Residue replacements in an antibody Fv modelled against a Lentibacter UPF0102 protein

The target is the Lentibacter UPF0102 protein SAMN05444486_101672: METKILPKKTTSARQRGATAYHAGLAAESIAQRHYEQAGYTLLVQRWRGKAGEIDLIFSKNDETVFVEVKRARDFSQAVERIGPAQMVRIATAAEEYAARLPKGLLSSMRIDVALVNGTGACHVVKNAFGA

Starting Fv, with heavy (H:) and light (L:) chains each numbered sequentially: VH: QVQLQQSGADLVRPGASVKLSCTASGFTDSIDYMHWVKQRPEQGLEWIGRIMLNVGLTKYAPKFQDKATLTADTSSNTAYLQLSSLTSEDTAVYYCGRISEDDSWGQGTTLTVSS VL: DIVMTQSQKLMSTSVGDRVSITCKASQIVKKQVAWYQQKPGQSPKPLIYLASEQATGVPDRFTGSGSGTDFTLTINNVQSDDLADYFCLQLGSPPYTFGAGTKLELK

Computed backbone of the complex, before any changes:
């Protein structure tokens, strides 16, 4: 996916900001396609709760799946890139979203991390906050 | 179905702390909550709180915010309820439970707080 | 906190009867209500979740209905094994709260 150039402020600061934004959108689109090809239905992208933002939310087989998308050159780094504070924020936002579902907090939920590298490869760490 | 096994009955003195355990028989890939419930004969059932087992994220009823601490050890599939500054009002049966479409409850742990 | 009121504390019935146990929430909880059965010395046993869905292994004679604030557990063709305490639980908003219970006994 090719994204339009964002307006410039200063040359280097604008380029770094625009590059990070476009890379984030590309990674999210790659992860979205990966999940949809595996039979998941996208419910919402970049959902904002009071506790934070969730990159992608899917459903499949009555399970709601919350996905954090991370760019990584080496997928072996995945587990080390999610700190406890970020885990708490994502889990809290997931609960906030789930409370609005028909089953409320009885909803079956899973939190995944989707890793995307510079070549567009996507690797999913399912239930990334579990044992 | 997940089976929940709770720790045995306990007799403790006022002012002490106690840690009750609840061990699940298996793992799931889903986010899983363990709820804790207090039951006294004349007072009925009271929800203490719940813990998201895989993250450790807790939520408490306000009544228990300063009384109870919920923790979990995912390596042993065990959730814990710690009760502090015990008084006679803490004498009760304590249940752990998964409250879902496939509910399961532990057998209960009787706690007696007596001088 | 949402108060769950079970107005009938004790109900007397006969084997074969149809019994309705009610539970009223002080605020809207949509369909986020469960029903439990408890016999002396036992942990609660799930009967109904999401107001009307039978839990696994529960006989068909146990049915649930309601939405919003007014909920009913109906026991058709009461059996002697159904003599127990029955509790509702709201799961719409923490802290989750139980009704005080309804004891079902034989006449």
């Amino acid at each position: 996916m090719e994204t339009k150039i964002l307006p410039k402020k200063t040359t280097s600061a604008r380029q770094r900001g625009a590059t990070a934004y476009h890379a984030g959108l590309a990674a999210e689109s790659i992860a979205q396609r990966h999940y949809e090809q595996a039979g998941y239905t996208l419910l919402v992208q970049r959902w904002r709760g009071k506790a934070g933002e969730i990159d992608l939310i899917f459903s499949k087989n009555d399970e709601t799946v919350f996905v954090e998308v991370k760019r990584a050159r080496d997928f072996s780094q995945a587990v080390e890139r999610i700190g406890p504070a970020q885990m708490v924020r994502i889990a809290t936002a997931a609960e906030e979203y789930a409370a609005r579902l028909p089953k409320g907090l009885l909803s079956s939920m899973r939190i995944d991390v989707a890793l995307v590298n510079g070549t567009g490869a996507c690797h999913v760490v399912k239930n990334a906050f579990g044992a | 179905q997940v089976q929940l096994q709770q720790s045995g009955a306990d007799l403790v003195r006022p002012g002490a702390s106690v840690k009750l355990s609840c061990t699940a028989s298996g793992f799931t890939d889903s986010i899983d909550y363990m709820h804790w419930v207090k039951q006294r004969p004349e007072q009925g059932l009271e929800w203490i709180g719940r813990i998201m087992l895989n993250v450790g994220l807790t939520k408490y009823a306000p009544k228990f915010q300063d009384k109870a601490t919920l923790t979990a050890d995912t390596s042993s599939n065990t959730a814990y309820l710690q009760l502090s500054s015990l008084t006679s009002e803490d004498t009760a049966v304590y249940y752990c439970g998964r409250i879902s479409e496939d509910d399961s409850w532990g057998q209960g742990t009787t706690l007696t707080v007596s001088s | 906190d949402i108060v769950m009121t079970q107005s009938q504390k004790l109900m007397s019935t006969s084997v074969g009867d149809r019994v309705s146990i009610t539970c009223k929430a002080s605020q809207i909880v949509k369909k986020q209500v469960a029903w439990y059965q408890q016999k002396p010395g036992q942990s609660p046993k799930p009967l109904i979740y999401l107001a009307s869905e039978q839990a696994t292994g529960v006989p068909d004679r146990f049915t649930g209905s309601g939405s919003g604030t007014d909920f009913t557990l109906t026991i058709n063709n009461v059996q002697s094994d159904d003599l127990a305490d029955y509790f509702c639980l709201q799961l719409g908003s923490p802290p989750y709260t139980f009704g005080a219970g309804t004891k079902l006994e034989l006449k």

All structures and binding effects described here are computed, and none is measured.

Trial 1. With H:p.Val55Arg, the Fv is predicted to bind far more weakly than the starting design, which remains the incumbent. H:Val55, in CDR-H2, packs against target Ala91 and Phe129, whereas the arginine variant yields no reliable pose. A long, charged side chain probably suits this nonpolar patch poorly.

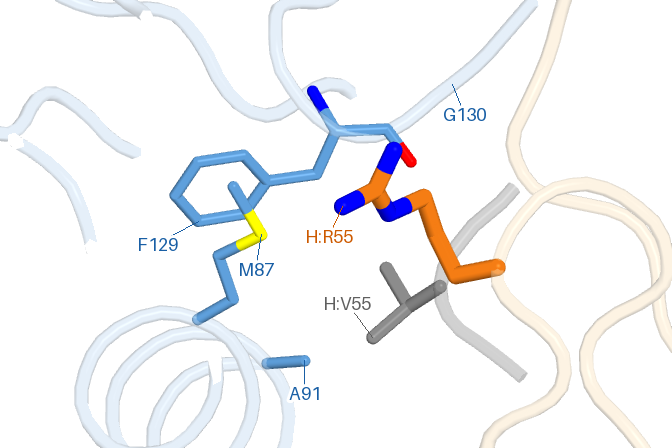
H:p.Val55Arg near target Met87, Ala91, Phe129 and Gly130, with the old side chain gray, the new one orange and target residues blue. The close-ups each come from a single predicted structure, whose polar contacts are dashed; the description keeps to bonds found in a majority of the models.

Trial 2. Together, H:p.Ser30Asn, H:p.Leu57Phe and H:p.Glu101Asp give much weaker predicted binding and are discarded. In the incumbent, H:Ser30 (CDR-H1) hydrogen-bonds to target Glu63, H:Leu57 (CDR-H2) rests on target Ala91, and H:Glu101 (CDR-H3) forms a salt bridge with target Lys103. The variant cannot be placed with confidence, and the replacements' effects are not separable here.

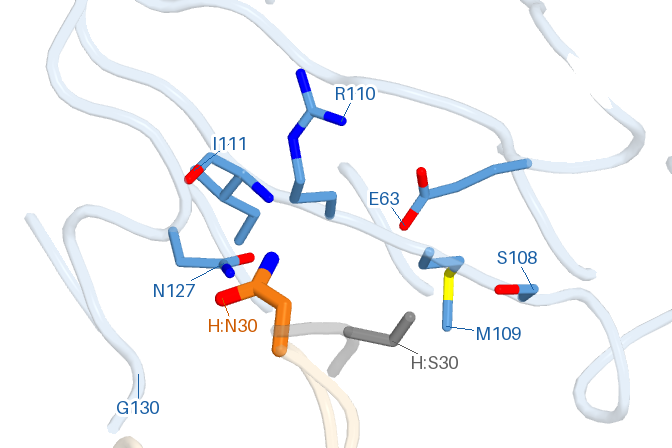
H:p.Ser30Asn near target Glu63, Met109, Arg110 and Asn127.

Trial 3. L:p.Tyr96Pro is predicted to bind far more weakly and is dropped. L:Tyr96, in CDR-L3, only grazes target Leu105, too slight a contact to explain why the variant lacks a dependable pose. Proline may distort the loop, or the ring may support the pairing of the antibody chains.

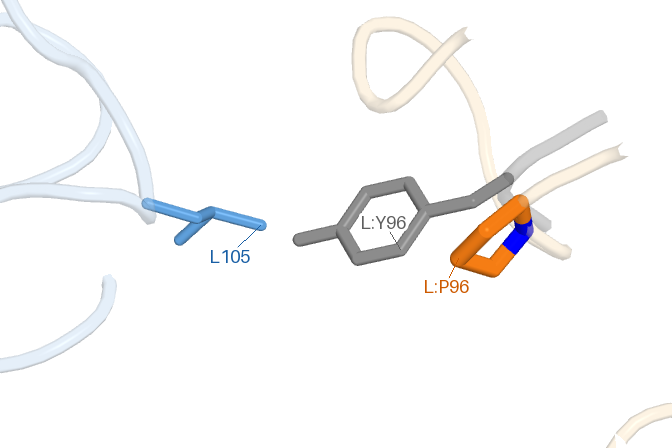
L:p.Tyr96Pro beside target Leu105.

Trial 4. The variant carrying H:p.Phe27Tyr, L:p.Leu50Trp and L:p.Tyr96Ala is expected to bind much more weakly, so the incumbent stands. H:Phe27 (CDR-H1) and L:Tyr96 merely brush target Ala131 and Leu105, respectively, while L:Leu50 (CDR-L2) packs against target Lys103 and Leu106. No reliable complex emerges. Crowding by tryptophan and loss of the L:Tyr96 ring are both plausible causes, but neither is isolated.

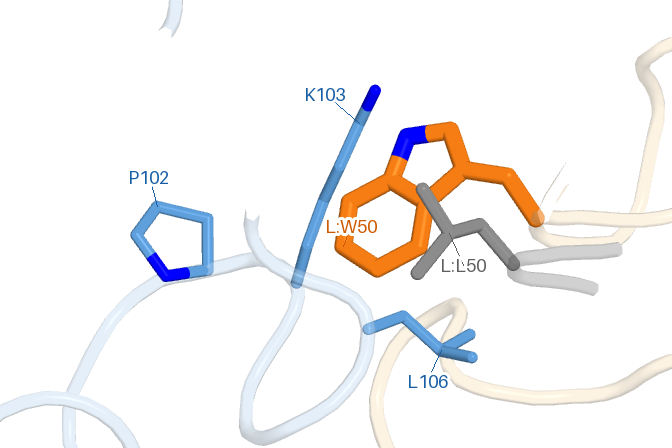
L:p.Leu50Trp near target Pro102, Lys103 and Leu106.

Trial 5. With L:p.Gln32Leu, the Fv is predicted to bind more tightly and becomes the incumbent. This CDR-L1 position gives up a hydrogen bond to the backbone of target Pro102 and instead packs against target Lys103. Lysine has a hydrocarbon stem beneath its charged tip, and covering that stem may be worth more than a hydrogen bond that competes with water.

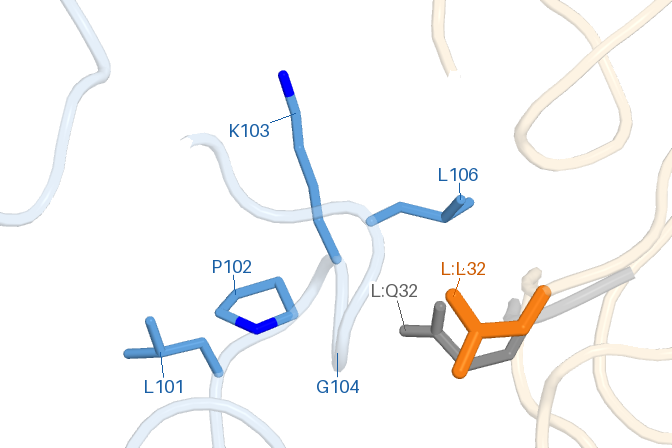
L:p.Gln32Leu beside target Pro102, Lys103 and Leu106.

Trial 6. Predicted binding is weaker after L:p.Leu32Asn, and leucine is retained. Packing against target Lys103 dwindles to a glancing contact. Asparagine branches like leucine but is polar, which suggests that the position benefits from nonpolar surface.

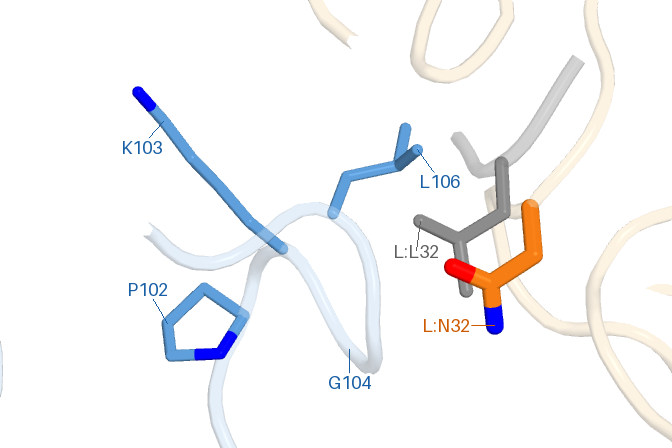
L:p.Leu32Asn beside target Pro102, Lys103 and Leu106.

Trial 7. Combining H:p.Ser30Glu, H:p.Ile31Tyr and L:p.Leu91Phe gives a variant predicted to bind far more weakly, which is rejected. In the incumbent, H:Ser30 hydrogen-bonds to target Glu63, and L:Leu91 (CDR-L3) lies against target Leu106. H:Ile31 (CDR-H1) makes a backbone-to-backbone hydrogen bond with target Met109 and packs on Met109 and Ile111 of that strand. The variant's pose is uncertain; repulsion between glutamates or crowding by either ring could contribute.

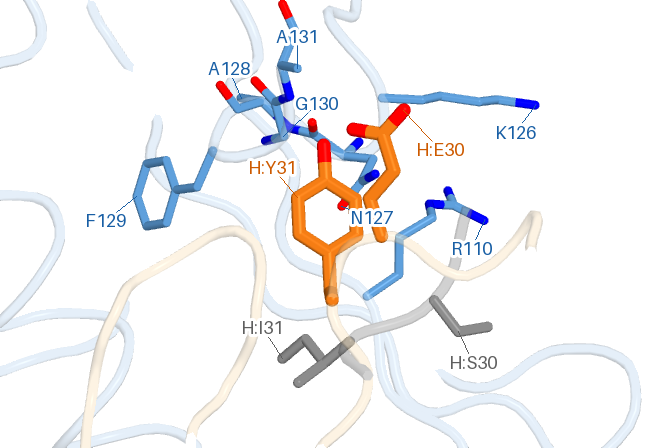
H:p.Ile31Tyr and H:p.Ser30Glu, laid onto the earlier design's pose, near target Arg110, Asn127 and Phe129.

Trial 8. On its own, H:p.Leu57Phe is predicted to bind much more weakly and is not kept. H:Leu57 lies against Ala91 and Thr92 on a target helix, and phenylalanine leaves no credible pose. The rigid ring probably fits this surface less well. This replacement could account for trial 2, although its companions there remain untested alone.

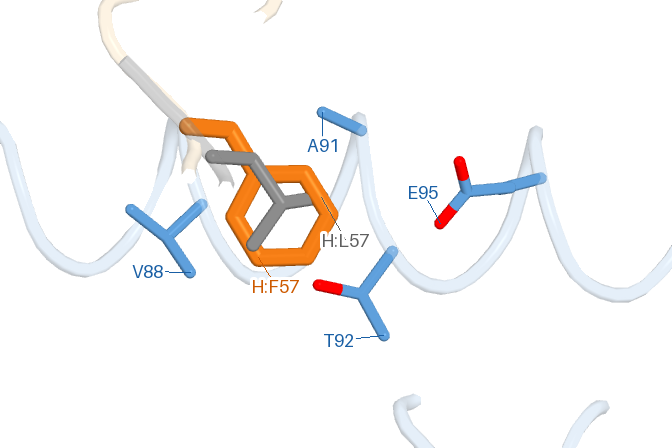
H:p.Leu57Phe near target Val88, Ala91, Thr92 and Glu95.

Trial 9. H:p.Tyr33Ser yields far weaker predicted binding, leaving the incumbent in place. H:Tyr33, in CDR-H1, both hydrogen-bonds to and packs against target Glu95, while the serine variant has no dependable pose. Serine retains a hydroxyl but presumably lacks the reach and surface of the ring.

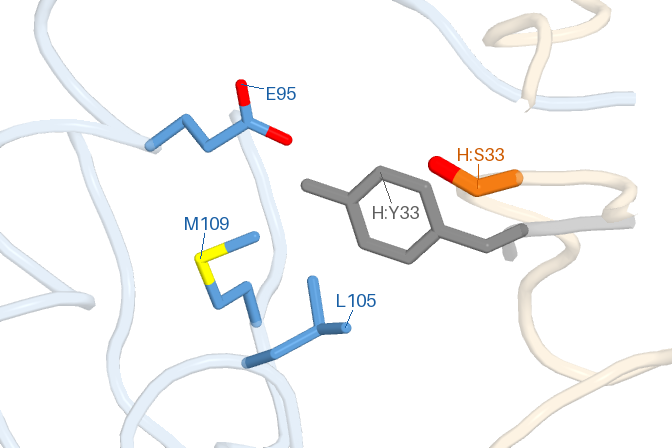
H:p.Tyr33Ser near target Glu95, Leu105 and Met109.

Trial 10. The Fv with L:p.Leu32Asp is predicted to bind far more weakly, and leucine again stays. L:Leu32 packs against target Lys103; with aspartate, the model finds no convincing arrangement despite the opposite charges. A carboxylate beside the lysine's stem may shed water without gaining a salt bridge, and target Lys103 already has H:Glu101 as a partner.

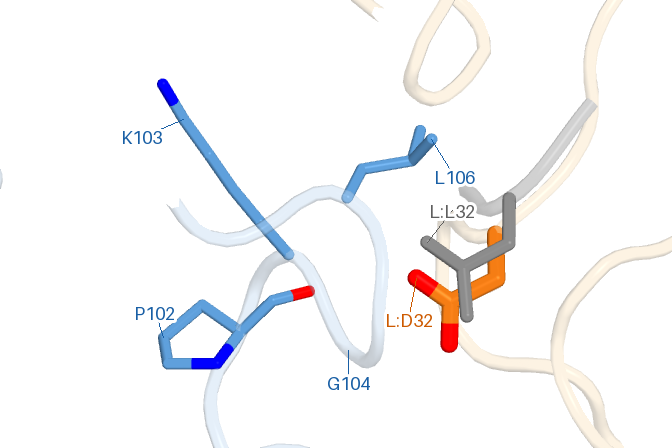
L:p.Leu32Asp beside target Pro102, Lys103 and Leu106.

Trial 11. H:p.Asn54Asp is expected to bind more weakly and is set aside. This CDR-H2 position still packs against target Phe129 and Gly130 but loses its hydrogen bond to target Asn127, and H:Leu57 no longer packs on target Ala91. A negative charge against this uncharged stretch may be unfavorable and may shift the loop.

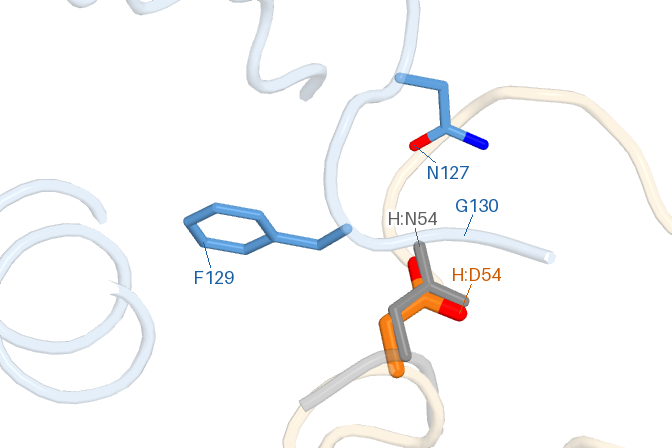
H:p.Asn54Asp beside target Asn127, Phe129 and Gly130.

Trial 12. With H:p.Ile31Leu, H:p.Tyr33Trp and H:p.Asn54Gly together, the Fv is predicted to bind far more weakly, and the set is discarded. H:Leu31 preserves the backbone bond to target Met109 and the packing on target Met109 and Ile111. H:Trp33 packs against target Glu95 but loses the hydrogen bond. H:Gly54 gives up asparagine's bond and packing, only skimming target Met87 and Phe129, while H:Leu57 loses its packing on target Ala91. This trial cannot apportion the loss.

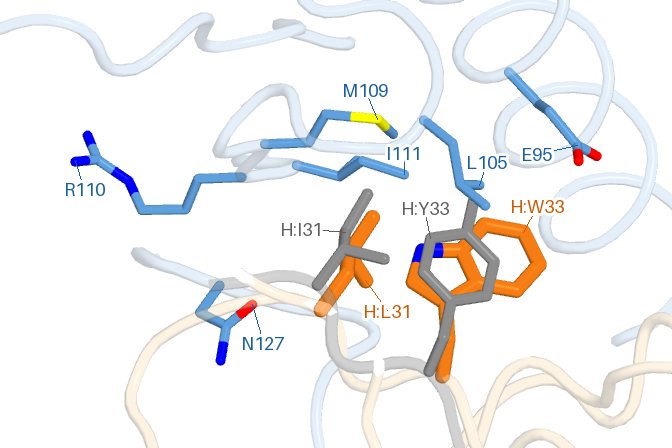
H:p.Ile31Leu and H:p.Tyr33Trp near target Glu95, Met109 and Ile111.

Trial 13. H:p.Asn54Gly alone is predicted to bind far more tightly and becomes the incumbent. Glycine only brushes target Phe129, and the bonds from H:Asn54 to target Asn127 and from H:Ser30 to target Glu63 disappear. However, H:Phe27, H:Ile31 and H:Val55 gain packing against target Ala131, Arg110 and Met87, respectively. Removing a short polar side chain may let the neighboring loops settle more favorably. The loss in trial 12 therefore probably involves H:Leu31, H:Trp33 or both.

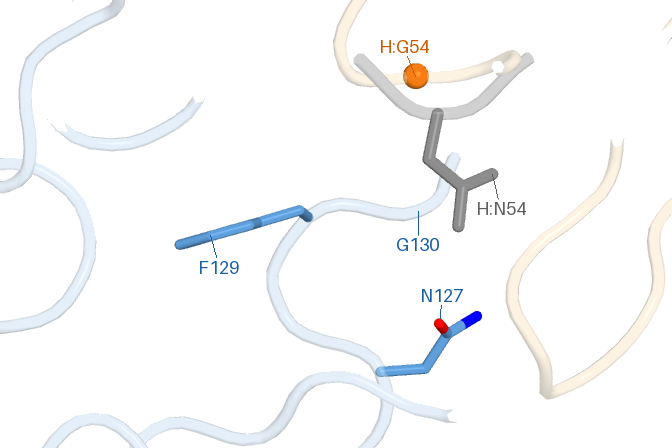
H:p.Asn54Gly beside target Asn127, Phe129 and Gly130.

Trial 14. The combination of H:p.Ser30Thr, L:p.Ala55His and L:p.Pro94Asp is predicted to bind more tightly, and all are carried forward. H:Thr30, like the serine before it, only lightly touches the target around Glu63, Met109 and Asn127. Neither light-chain position, in CDR-L2 and CDR-L3 respectively, contacts the target steadily before or after. Elsewhere, H:Arg50 gains packing on target Leu105, and H:Val55 loses it on target Met87. These contacts do not clearly explain the gain or assign it to one replacement.

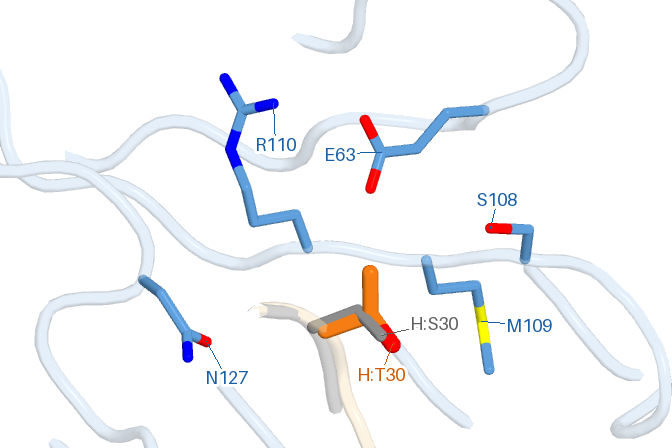
H:p.Ser30Thr near target Glu63, Ser108, Met109, Arg110 and Asn127.

Trial 15. Predicted binding is about the same with H:p.Phe27Gln, so the incumbent is kept. Glutamine loses the ring's packing against target Ala131, and H:Asp29 loses a backbone hydrogen bond with target Asn127. These contacts near the end of the target chain appear to contribute little.

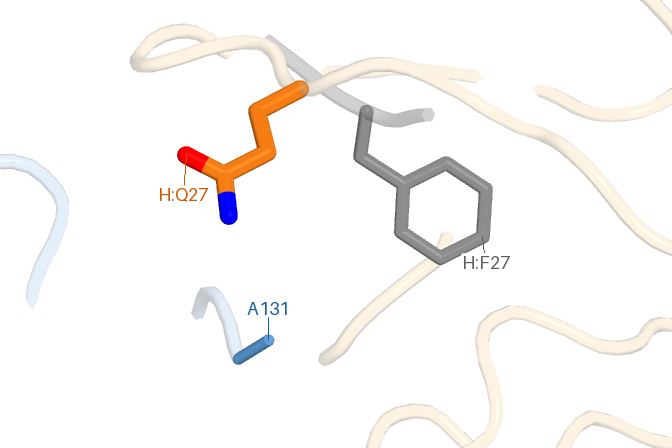
H:p.Phe27Gln beside target Ala131.

Trial 16. H:p.Arg50Phe is predicted to bind much more weakly and is rejected. H:Arg50, in CDR-H2, forms a salt bridge with target Glu95 and packs against target Leu105; the variant gives no trustworthy pose. Phenylalanine offers nonpolar surface but cannot balance the glutamate's charge, which is the likely cost.

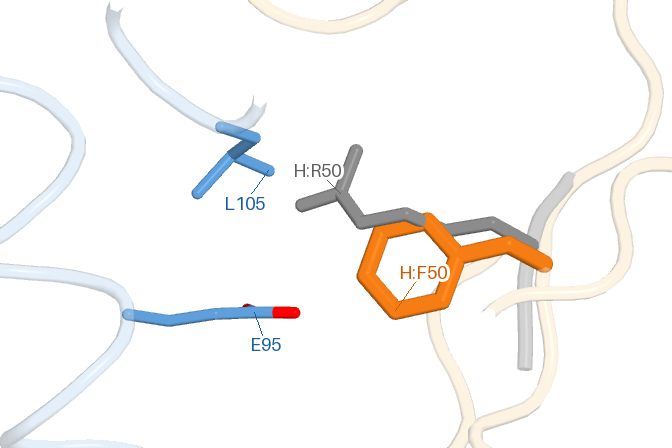
H:p.Arg50Phe, laid onto the earlier design's pose, near target Glu95 and Leu105.

Trial 17. H:p.Gly54Tyr leaves predicted binding essentially unchanged, and glycine stays. Tyrosine turns light contacts with target Gly130 and Ala131 into packing, but H:Ile31 stops packing on target Arg110, as does the framework residue H:Thr74 on target Ala131. These changes may cancel. Because a large ring is tolerated, the drawback of asparagine and aspartate here is unlikely to be size alone.

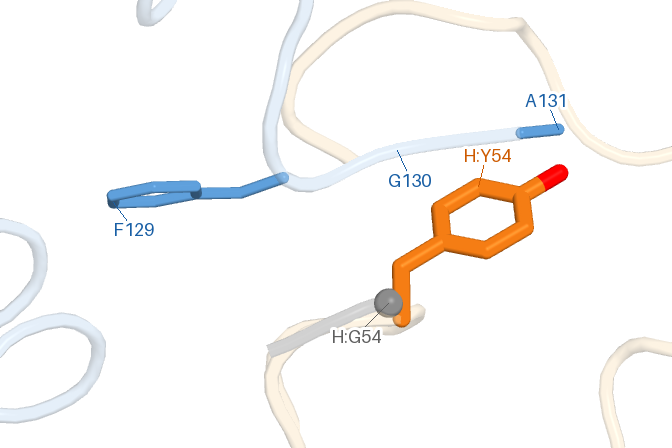
H:p.Gly54Tyr beside target Phe129, Gly130 and Ala131.

The best design is the incumbent from trial 14, carrying H:p.Ser30Thr, H:p.Asn54Gly, L:p.Gln32Leu, L:p.Ala55His and L:p.Pro94Asp. Its interface is modelled with confidence, and it is predicted to bind far more tightly than the starting Fv.

Final sequence: VH: QVQLQQSGADLVRPGASVKLSCTASGFTDTIDYMHWVKQRPEQGLEWIGRIMLGVGLTKYAPKFQDKATLTADTSSNTAYLQLSSLTSEDTAVYYCGRISEDDSWGQGTTLTVSS VL: DIVMTQSQKLMSTSVGDRVSITCKASQIVKKLVAWYQQKPGQSPKPLIYLASEQHTGVPDRFTGSGSGTDFTLTINNVQSDDLADYFCLQLGSDPYTFGAGTKLELK

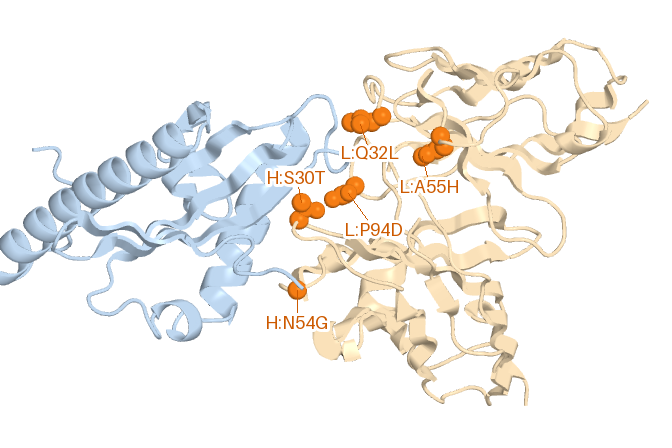
The final complex, with the target pale blue, the Fv pale orange and side chains that differ from the start as orange spheres.

Against this target, the predictions favor polar partners for Glu95 surrounded by aliphatic packing. Target Glu95 is served by the positive charge of H:Arg50 and by the ring and hydroxyl of H:Tyr33. Nearby, H:Met52, H:Val55 and H:Leu57 cover the target helix around Ala91, and H:Val55 also packs against target Phe129 and bonds to its backbone. H:Ile31 pairs with the target strand at Met109 and packs along it. The target loop bearing Lys103 and Leu106 takes leucines at L:32, L:50 and L:91, with H:Glu101 supplying the lysine's countercharge. Of these loop contacts, only L:32 is tested alone.

The predictions prefer glycine or tyrosine at H:54 to asparagine or aspartate, and tolerate glutamine at H:27. They disfavor arginine at H:55, phenylalanine at H:50 or H:57, serine at H:33, proline at L:96 and polar or acidic residues at L:32. Hydrogen bonds from H:Asn54, H:Ser30 and L:Gln32 appear dispensable, whereas the pairing with target Glu95 is worth preserving.